# Editing a nanobody against a Streptococcus gordonii protein

The site on this target, a ZmpA/ZmpB/ZmpC family metallo-endopeptidase-related protein from Streptococcus gordonii, posed a problem of mixed chemistry. Its strands and loops placed greasy side chains beside lysines, small polar residues and exposed backbone, so a binder had to cover nonpolar surface without stranding polar groups away from water.

Target sequence: AKPLFENLKSGSSIPNLDLKEVNIVGTYDSAALARSAENAQITDLSVQGRVSVVGNASNVAGLVVSATNTQITNSSITGTIVSNDKQGKEYNVGGLVANLKGVNSLISQ

Starting nanobody (VHH) sequence: QVQLQESGGGLVQAGGSLRLSCAVSGITVSTSVLYWYRQAPGKQRELVAIILTNGDTGYADSAKGRFTISRDNTKNTVYLQMDNLKPEDTAVYYCNAFRRNRDYWGQGTQVTVSS

Structure prediction before any mutation:
């Protein structure tokens, strides 16, 4: 399974979304909503399920792997987020976001 | 007042196609995020497709490659084109919009896919 979006482009807004029975098993960076988001607003996103990666040095997150100048509010994941890195170390594992960057990024609630 | 009215459901054989329509009034589809959800008997309602205000689309895994969400801004209508239908697609399909902290749902349209 793959994220709902590969990339949330600049100016994207997701005001309400409920994702149930998520079961993502990826071989590279994986999340339920998007691998990347730039200048996006994500509000009231509820994710229930499992996101996992198998493979080398892959990042995993509940909602978004890499968020740049992006605001995430009142959003949650219920379930499991797992990295099975065969090189013996886990890489970035984020509950909501694995890499958060940019001066205008915010995660609240 | 916001109203969503689905149509286009029915009985179709596996491998067939249907196009669902959602006529929207009270809000403008071009400035709204619109969703298609479905609910099969005994299962939770699940997302099928989403279209963002910029026109970008997202699909659940079960729909990717087979279903297409689109909109016609002049008719204020959202569509779900469903191709290569499978019995597992049997469900009530709902159109959904979110505006000013409120969910708006249509009544749903039944899609039944026979083998």
């Amino acid at each position: 399974a793959k994220p709902l979006f590969e990339n949330l482009k600049s100016g994207s807004s997701i005001p309400n979304l409920d994702l149930k029975e998520v079961n993502i098993v990826g071989t590279y960076d994986s999340a339920a909503l998007a691998r990347s988001a730039e200048n996006a607003q994500i509000t009231d996103l509820s994710v229930q399920g499992r996101v996992s990666v198998v493979g080398n040095a892959s990042n995993v997150a509940g909602l978004v792997v890499s968020a740049t100048n992006t605001q995430i509010t009142n959003s949650s994941i219920t379930g499991t987020i797992v990295s099975n890195d065969k090189q013996g170390k886990e890489y970035n594992v984020g509950g909501l976001v694995a890499n958060l960057k940019g001066v205008n990024s915010l995660i609240s609630q | 007042q916001v109203q969503l009215q689905e149509s286009g459901g029915g009985l179709v054989q596996a491998g067939g196609s249907l196009r669902l329509s959602c006529a929207v009034s009270g809000i403008t589809v071009s400035t709204s995020v619109l969703y298609w959800y479905r609910q099969a008997p005994g299962k939770q309602r699940e997302l099928v497709a989403i279209i963002l205000t910029n026109g970008d689309t997202g699909y659940a895994d079960s729909a990717k490659g087979r279903f297409t969400i689109s909109r016609d801004n002049t008719k204020n209508t959202v569509y779900l084109q469903m191709d290569n239908l499978k019995p597992e697609d049997t469900a009530v399909y709902y159109c959904n919009a979110f505006r000013r902290n409120r969910d708006y749902w249509g009544q749903g349209t039944q899609v039944t896919v026979s083998s």

Nothing was measured in a lab: every structure and outcome was a computed prediction. Each trial edited the best design so far, called the parent. Residues are numbered sequentially along each chain rather than by an antibody scheme, and all edits were in the binder.

Trial 1. The predicted grip of the Gly58→Val + Phe98→Leu variant on the target loosened greatly. In the parent, Gly58 in CDR2 grazed target Leu4 and Phe5, while Phe98 in CDR3 lay against target Pro15 and Asn16. The variant could not be placed reliably. A branched valine may have crowded a tight space, but neither edit was tested alone, and both were dropped.

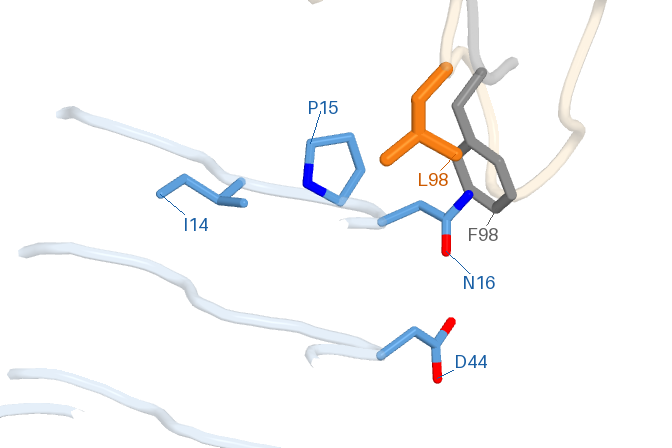
Phe98→Leu overlaid on the parent's pose, with the old side chain gray, the new one orange, and target Ile14, Pro15, Asn16 and Asp44 blue. Each close-up shows one of several predicted models, with close polar atoms joined by dashes; some don't hold up in repeat predictions, and the text doesn't count them.

Trial 2. The Val29→Ile + Asn101→Thr variant was predicted to perform on par with the parent. Neither position, in CDR1 and CDR3 respectively, touched the target consistently before or after. Elsewhere, binder Tyr37 and Asp61 lost hydrogen bonds to the target backbone at no evident cost. The parent was retained.

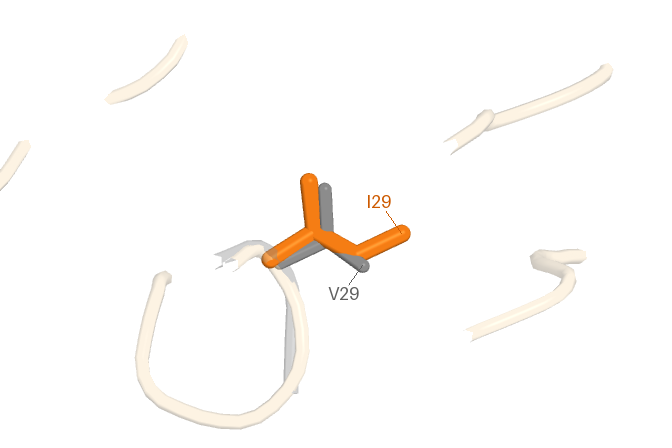
Val29→Ile, with no target residue near enough to be drawn.

Trial 3. Asp56→Gln + Phe98→Asn was expected to improve binding. Asp56 in CDR2 had formed a salt bridge with target Lys9. Glutamine still leaned on that lysine and made hydrogen bonds to target Ser12 and the backbone of Asn7 and Lys9, while binder Asn54 also bonded to Ser12. Asn98 kept contact with target Pro15 but not Asn16. A longer amide that both donates and accepts hydrogen bonds may have suited the loop around Lys9, though neither edit could be credited alone. Both were carried forward.

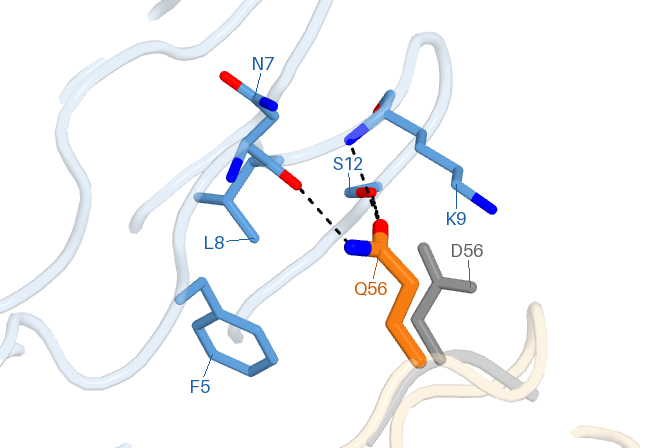
Asp56→Gln beside target Phe5, Asn7, Leu8, Lys9 and Ser12.

Trial 4. In the Asp103→Gly variant, modelled recognition of the target was better. The CDR3 aspartate had hydrogen-bonded to target Asn16, whereas glycine made no lasting contact, so the contacts did not explain the gain. Removing a charge that is costly to dehydrate, or freeing the loop, may have helped. This variant became the parent.

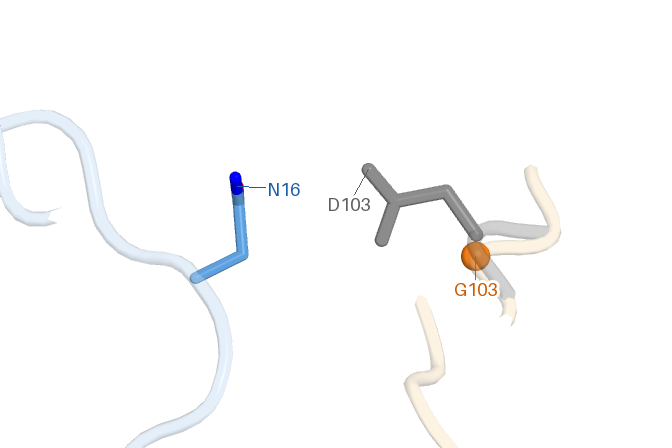
Asp103→Gly beside target Asn16.

Trial 5. The computed outcome of Gln56→Asp + Asn98→Phe was no real change in binding. These reversions restored the salt bridge to target Lys9 and the packing against target Asn16, but gave up the hydrogen bonds to target Asn7, Lys9 and Ser12. With Gly103 present, the two sets of contacts appeared roughly interchangeable. The parent kept Gln56 and Asn98.

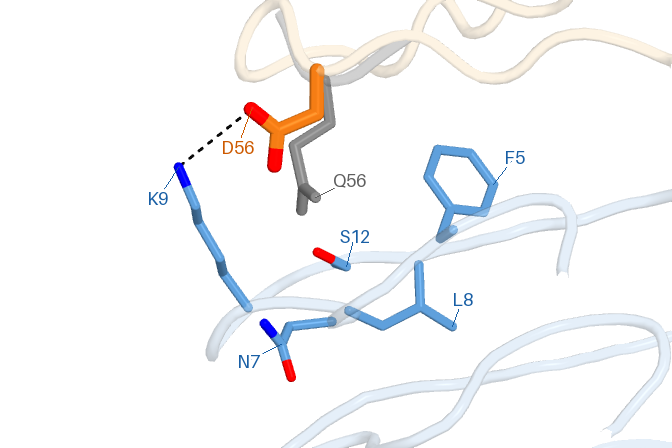
Gln56→Asp beside target Phe5, Asn7, Leu8, Lys9 and Ser12.

Trial 6. The modelled grip of the Gln56→Thr variant loosened. Threonine rested on target Phe5 and lost glutamine's contacts with target Asn7, Lys9 and Ser12. The short, branched side chain probably could not reach the polar part of this loop, and new contacts from binder Leu52 and Asp61 did not compensate. The edit was dropped.

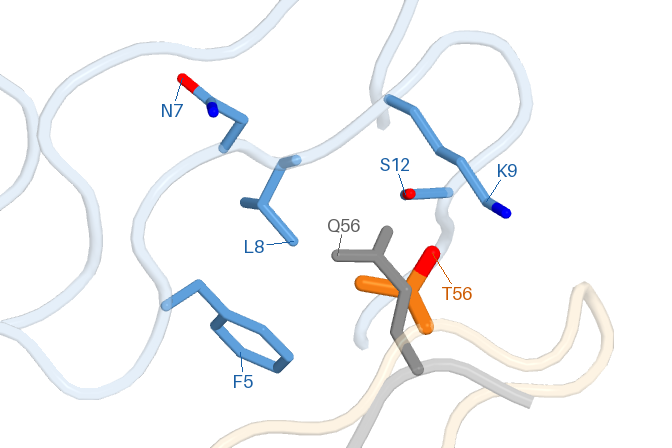
Gln56→Thr beside target Phe5, Asn7, Leu8, Lys9 and Ser12.

Trial 7. The Ile50→Glu + Gly58→Val variant was predicted to perform far worse than the parent. Ile50 in CDR2 had nestled against target Leu4, Phe5 and Leu17, with Gly58 at the edge of the same patch. No dependable complex emerged for the variant. Burying a carboxylate among greasy side chains was a plausible cause, but so was valine at 58, shared with trial 1. Neither edit was kept.

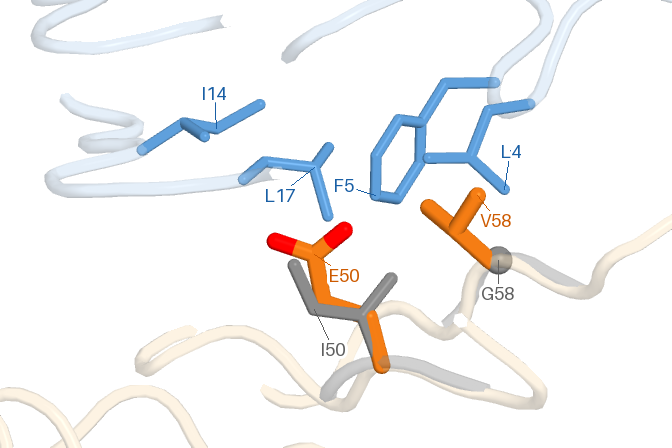
Ile50→Glu + Gly58→Val overlaid on the parent's pose, near target Leu4, Phe5, Ile14 and Leu17.

Trial 8. Asn54→Asp + Gly58→Ala was expected to improve binding. Alanine's methyl group settled against target Leu4 and Phe5, which glycine had only brushed. Position 54 in CDR2 lost its hydrogen bond to target Ser12 and only skimmed that residue and Lys9. Binder Tyr35 also moved its hydrogen bond from the backbone of target Asn16 to that of Pro15. Filling a small nonpolar gap may have helped, as may a negative charge near Lys9. Both edits were carried forward.

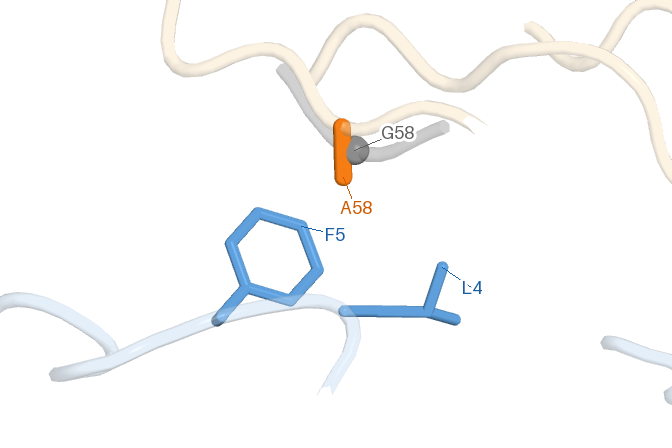
Gly58→Ala beside target Leu4 and Phe5.

Trial 9. In the Leu52→His variant, predicted recognition was much poorer. Leu52 in CDR2 had covered target Phe5 and Ile14, and with histidine the binder found no convincing placement. A flat, polar ring was probably a poor substitute for leucine between two hydrophobic side chains. Leu52 stayed.

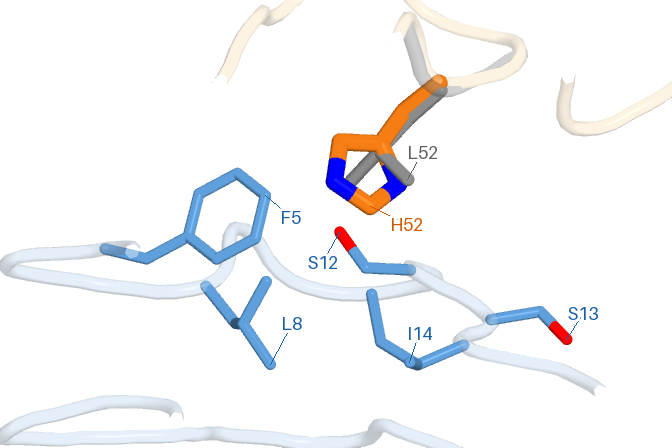
Leu52→His overlaid on the parent's pose, near target Phe5, Leu8, Ser12, Ser13 and Ile14.

Trial 10. The computed outcome of Ile50→Trp was a large loss of binding. Isoleucine had fitted against target Phe5 and Leu17, while the variant's position on the target was uncertain. Tryptophan is also hydrophobic, so its bulk and rigidity were the likelier problem. The edit was dropped.

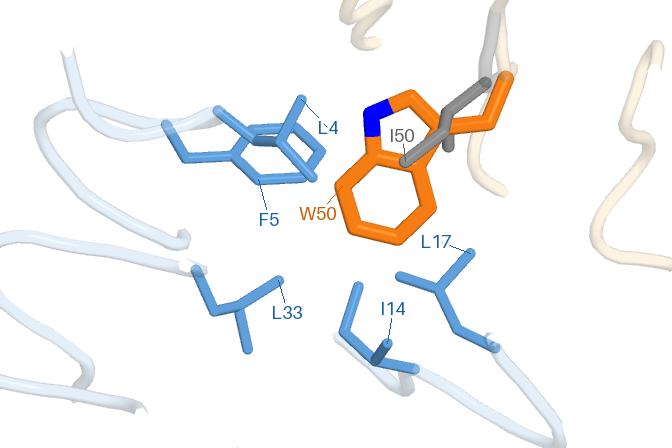
Ile50→Trp overlaid on the parent's pose, near target Leu4, Phe5, Ile14, Leu17 and Leu33.

Trial 11. The predicted grip of the Ala58→Gly + Asn98→Phe variant loosened. Glycine gave up most of the contact with target Leu4 and Phe5. Asn98, which in this parent hydrogen-bonded to target Asn16, gave way to a ring that only pressed against target Pro15 and Asn16. Since Phe98 was tolerated in trial 5, the missing methyl was a reasonable but unproven suspect. The parent was retained.

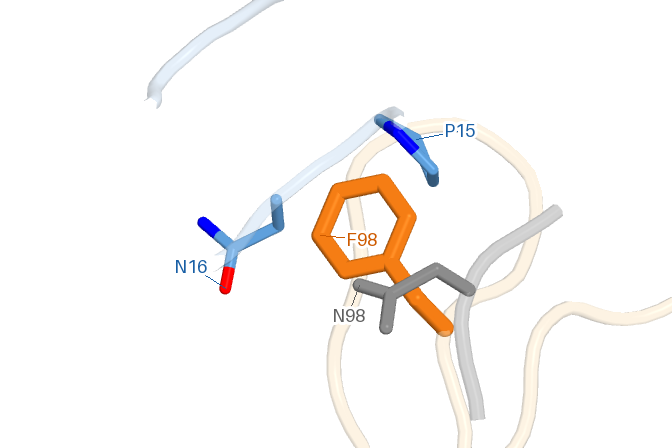
Asn98→Phe beside target Pro15 and Asn16.

Trial 12. The Ala58→Val + Asn98→Trp variant was modelled as performing far worse than the parent. Valine still met target Leu4 and Phe5, and tryptophan lay on target Pro15 and Asn16 without asparagine's hydrogen bond. Either larger residue could have strained the fit. Valine at 58 again accompanied a large loss, though always with a second edit. Both were dropped.

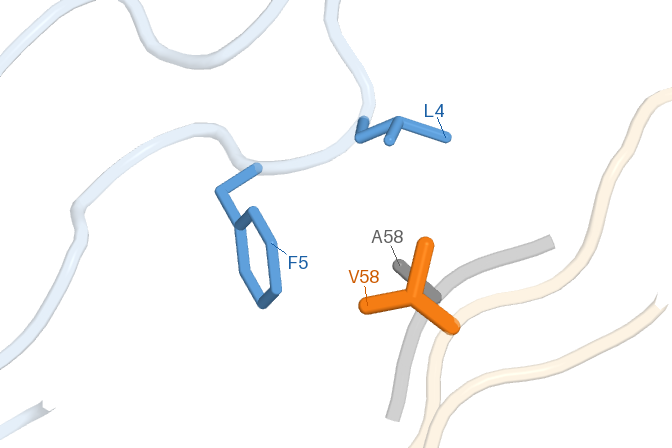
Ala58→Val beside target Leu4 and Phe5.

Trial 13. Tyr35→Met was expected to weaken binding severely. This CDR1 tyrosine had rested against target Pro15 and Leu17 and hydrogen-bonded to the Pro15 backbone. The variant yielded no trustworthy arrangement. Methionine lacks both the ring and the hydroxyl, and either loss may have mattered. Tyr35 stayed.

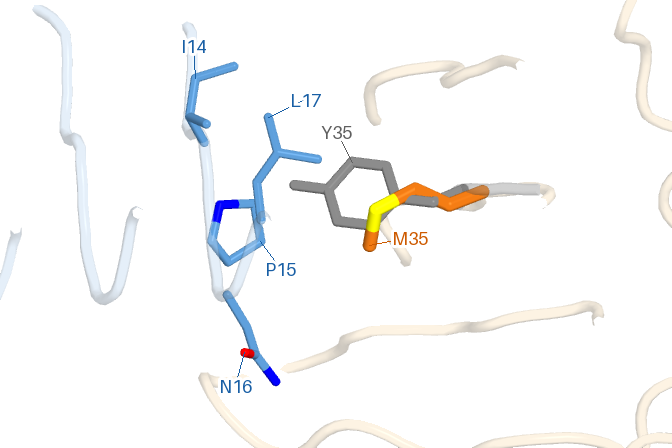
Tyr35→Met beside target Ile14, Pro15, Asn16 and Leu17.

Trial 14. In the Val33→Leu + Gly103→Pro variant, computed recognition was much poorer. Leu33 in CDR1 touched target Pro15 as valine had, Pro103 made firmer contact with target Asn16, and the backbone of binder Asn101 gained a hydrogen bond to that residue. These contacts did not account for the loss. Proline may have constrained CDR3, or leucine may have crowded its neighbours. Neither was kept.

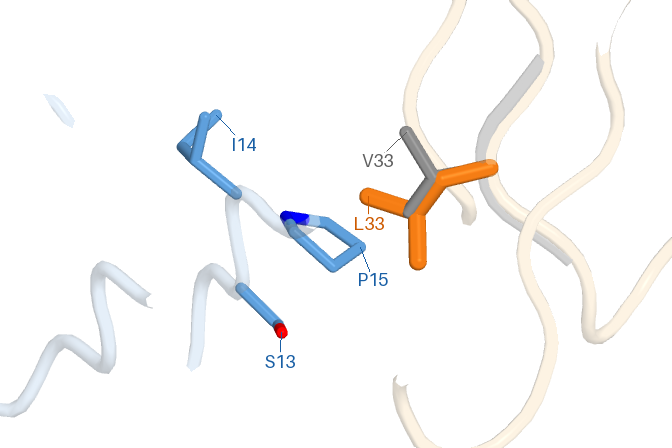
Val33→Leu beside target Ser13, Ile14 and Pro15.

Trial 15. The predicted outcome of Gln56→Asp + Ala58→Gly was a large loss of binding. Aspartate sat against target Phe5, with neither its earlier salt bridge to target Lys9 nor glutamine's bond to target Ser12. Glycine only grazed target Leu4 and Phe5, and binder Leu52 lost contact with target Ile14. CDR2 seemed to have given up polar and nonpolar support together. The parent was retained.

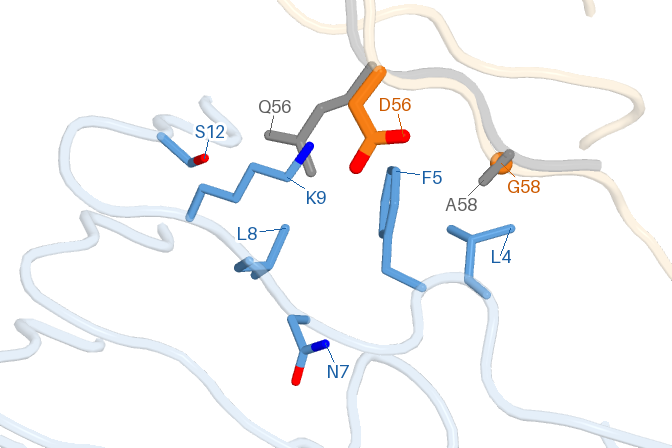
Gln56→Asp + Ala58→Gly beside target Leu4, Phe5, Asn7, Leu8, Lys9 and Ser12.

Trial 16. The modelled grip of the Ile50→Met variant neither tightened nor loosened. Methionine covered target Phe5 and Leu17 just as isoleucine had. Set beside the glutamate and tryptophan variants, this suggested that the position needed a nonpolar side chain of moderate size more than one exact shape. The parent kept Ile50.

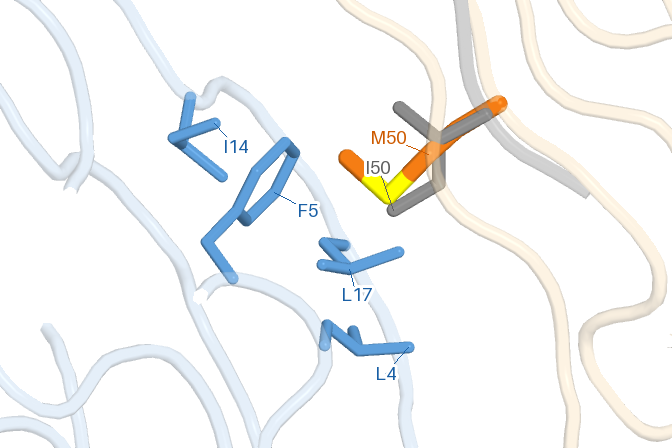
Ile50→Met beside target Leu4, Phe5, Ile14 and Leu17.

Trial 17. The Gln56→Glu + Gly103→Asp variant was predicted to perform far worse than the parent. Gln56 had engaged target Lys9 and Ser12, and Gly103 had lightly touched target Asn16. The variant's placement was too uncertain to give contacts. Asp103 undid the gain of trial 4, and glutamate, which cannot donate hydrogen bonds, added a charge near binder Asp54. Either could have contributed, and both were dropped.

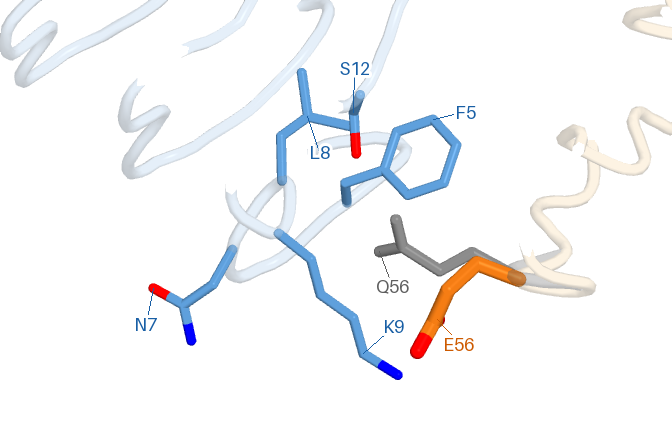
Gln56→Glu overlaid on the parent's pose, near target Phe5, Asn7, Leu8, Lys9 and Ser12.

The best design overall came from trial 8 and carried Asn54→Asp + Asp56→Gln + Gly58→Ala + Phe98→Asn + Asp103→Gly. It was predicted to bind far better than the starting design, with a confidently modelled interface.

Final sequence: QVQLQESGGGLVQAGGSLRLSCAVSGITVSTSVLYWYRQAPGKQRELVAIILTDGQTAYADSAKGRFTISRDNTKNTVYLQMDNLKPEDTAVYYCNANRRNRGYWGQGTQVTVSS

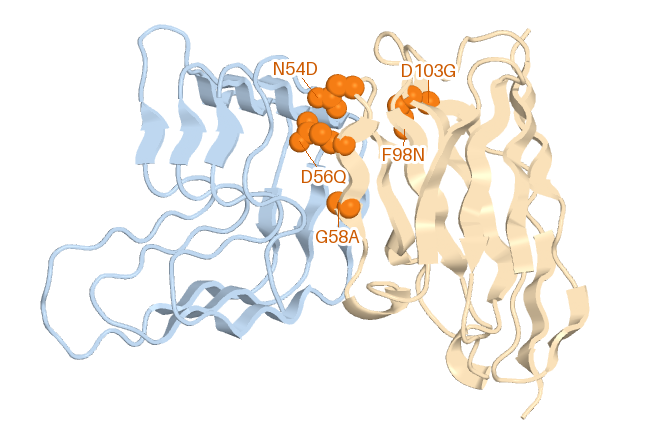
The final complex, with the target pale blue, the binder pale orange and the side chains that differ from the start as orange spheres.

The predictions favored a closely fitted nonpolar surface over target Leu4, Phe5, Ile14 and Leu17. On the binder, that meant isoleucine or methionine at 50, leucine at 52 and, judging from paired edits, alanine at 58. Binder Tyr35 supplied both packing and a hydrogen bond to the target backbone at Pro15. Val33 and framework residues Tyr37, Gln44, Leu47 and Asp61 extended the binder's interface, though none was tested alone.

At the polar margins, the predictions favored glutamine over threonine at binder position 56, facing target Lys9 and Ser12, and glycine over aspartate at 103. Support for Asp54 and Asn98 was less direct. The clearest things to avoid were a bulky ring at 50, a polar ring at 52 and the loss of Tyr35. Paired edits also argued against a charge at 50, and against either glycine or valine in place of Ala58.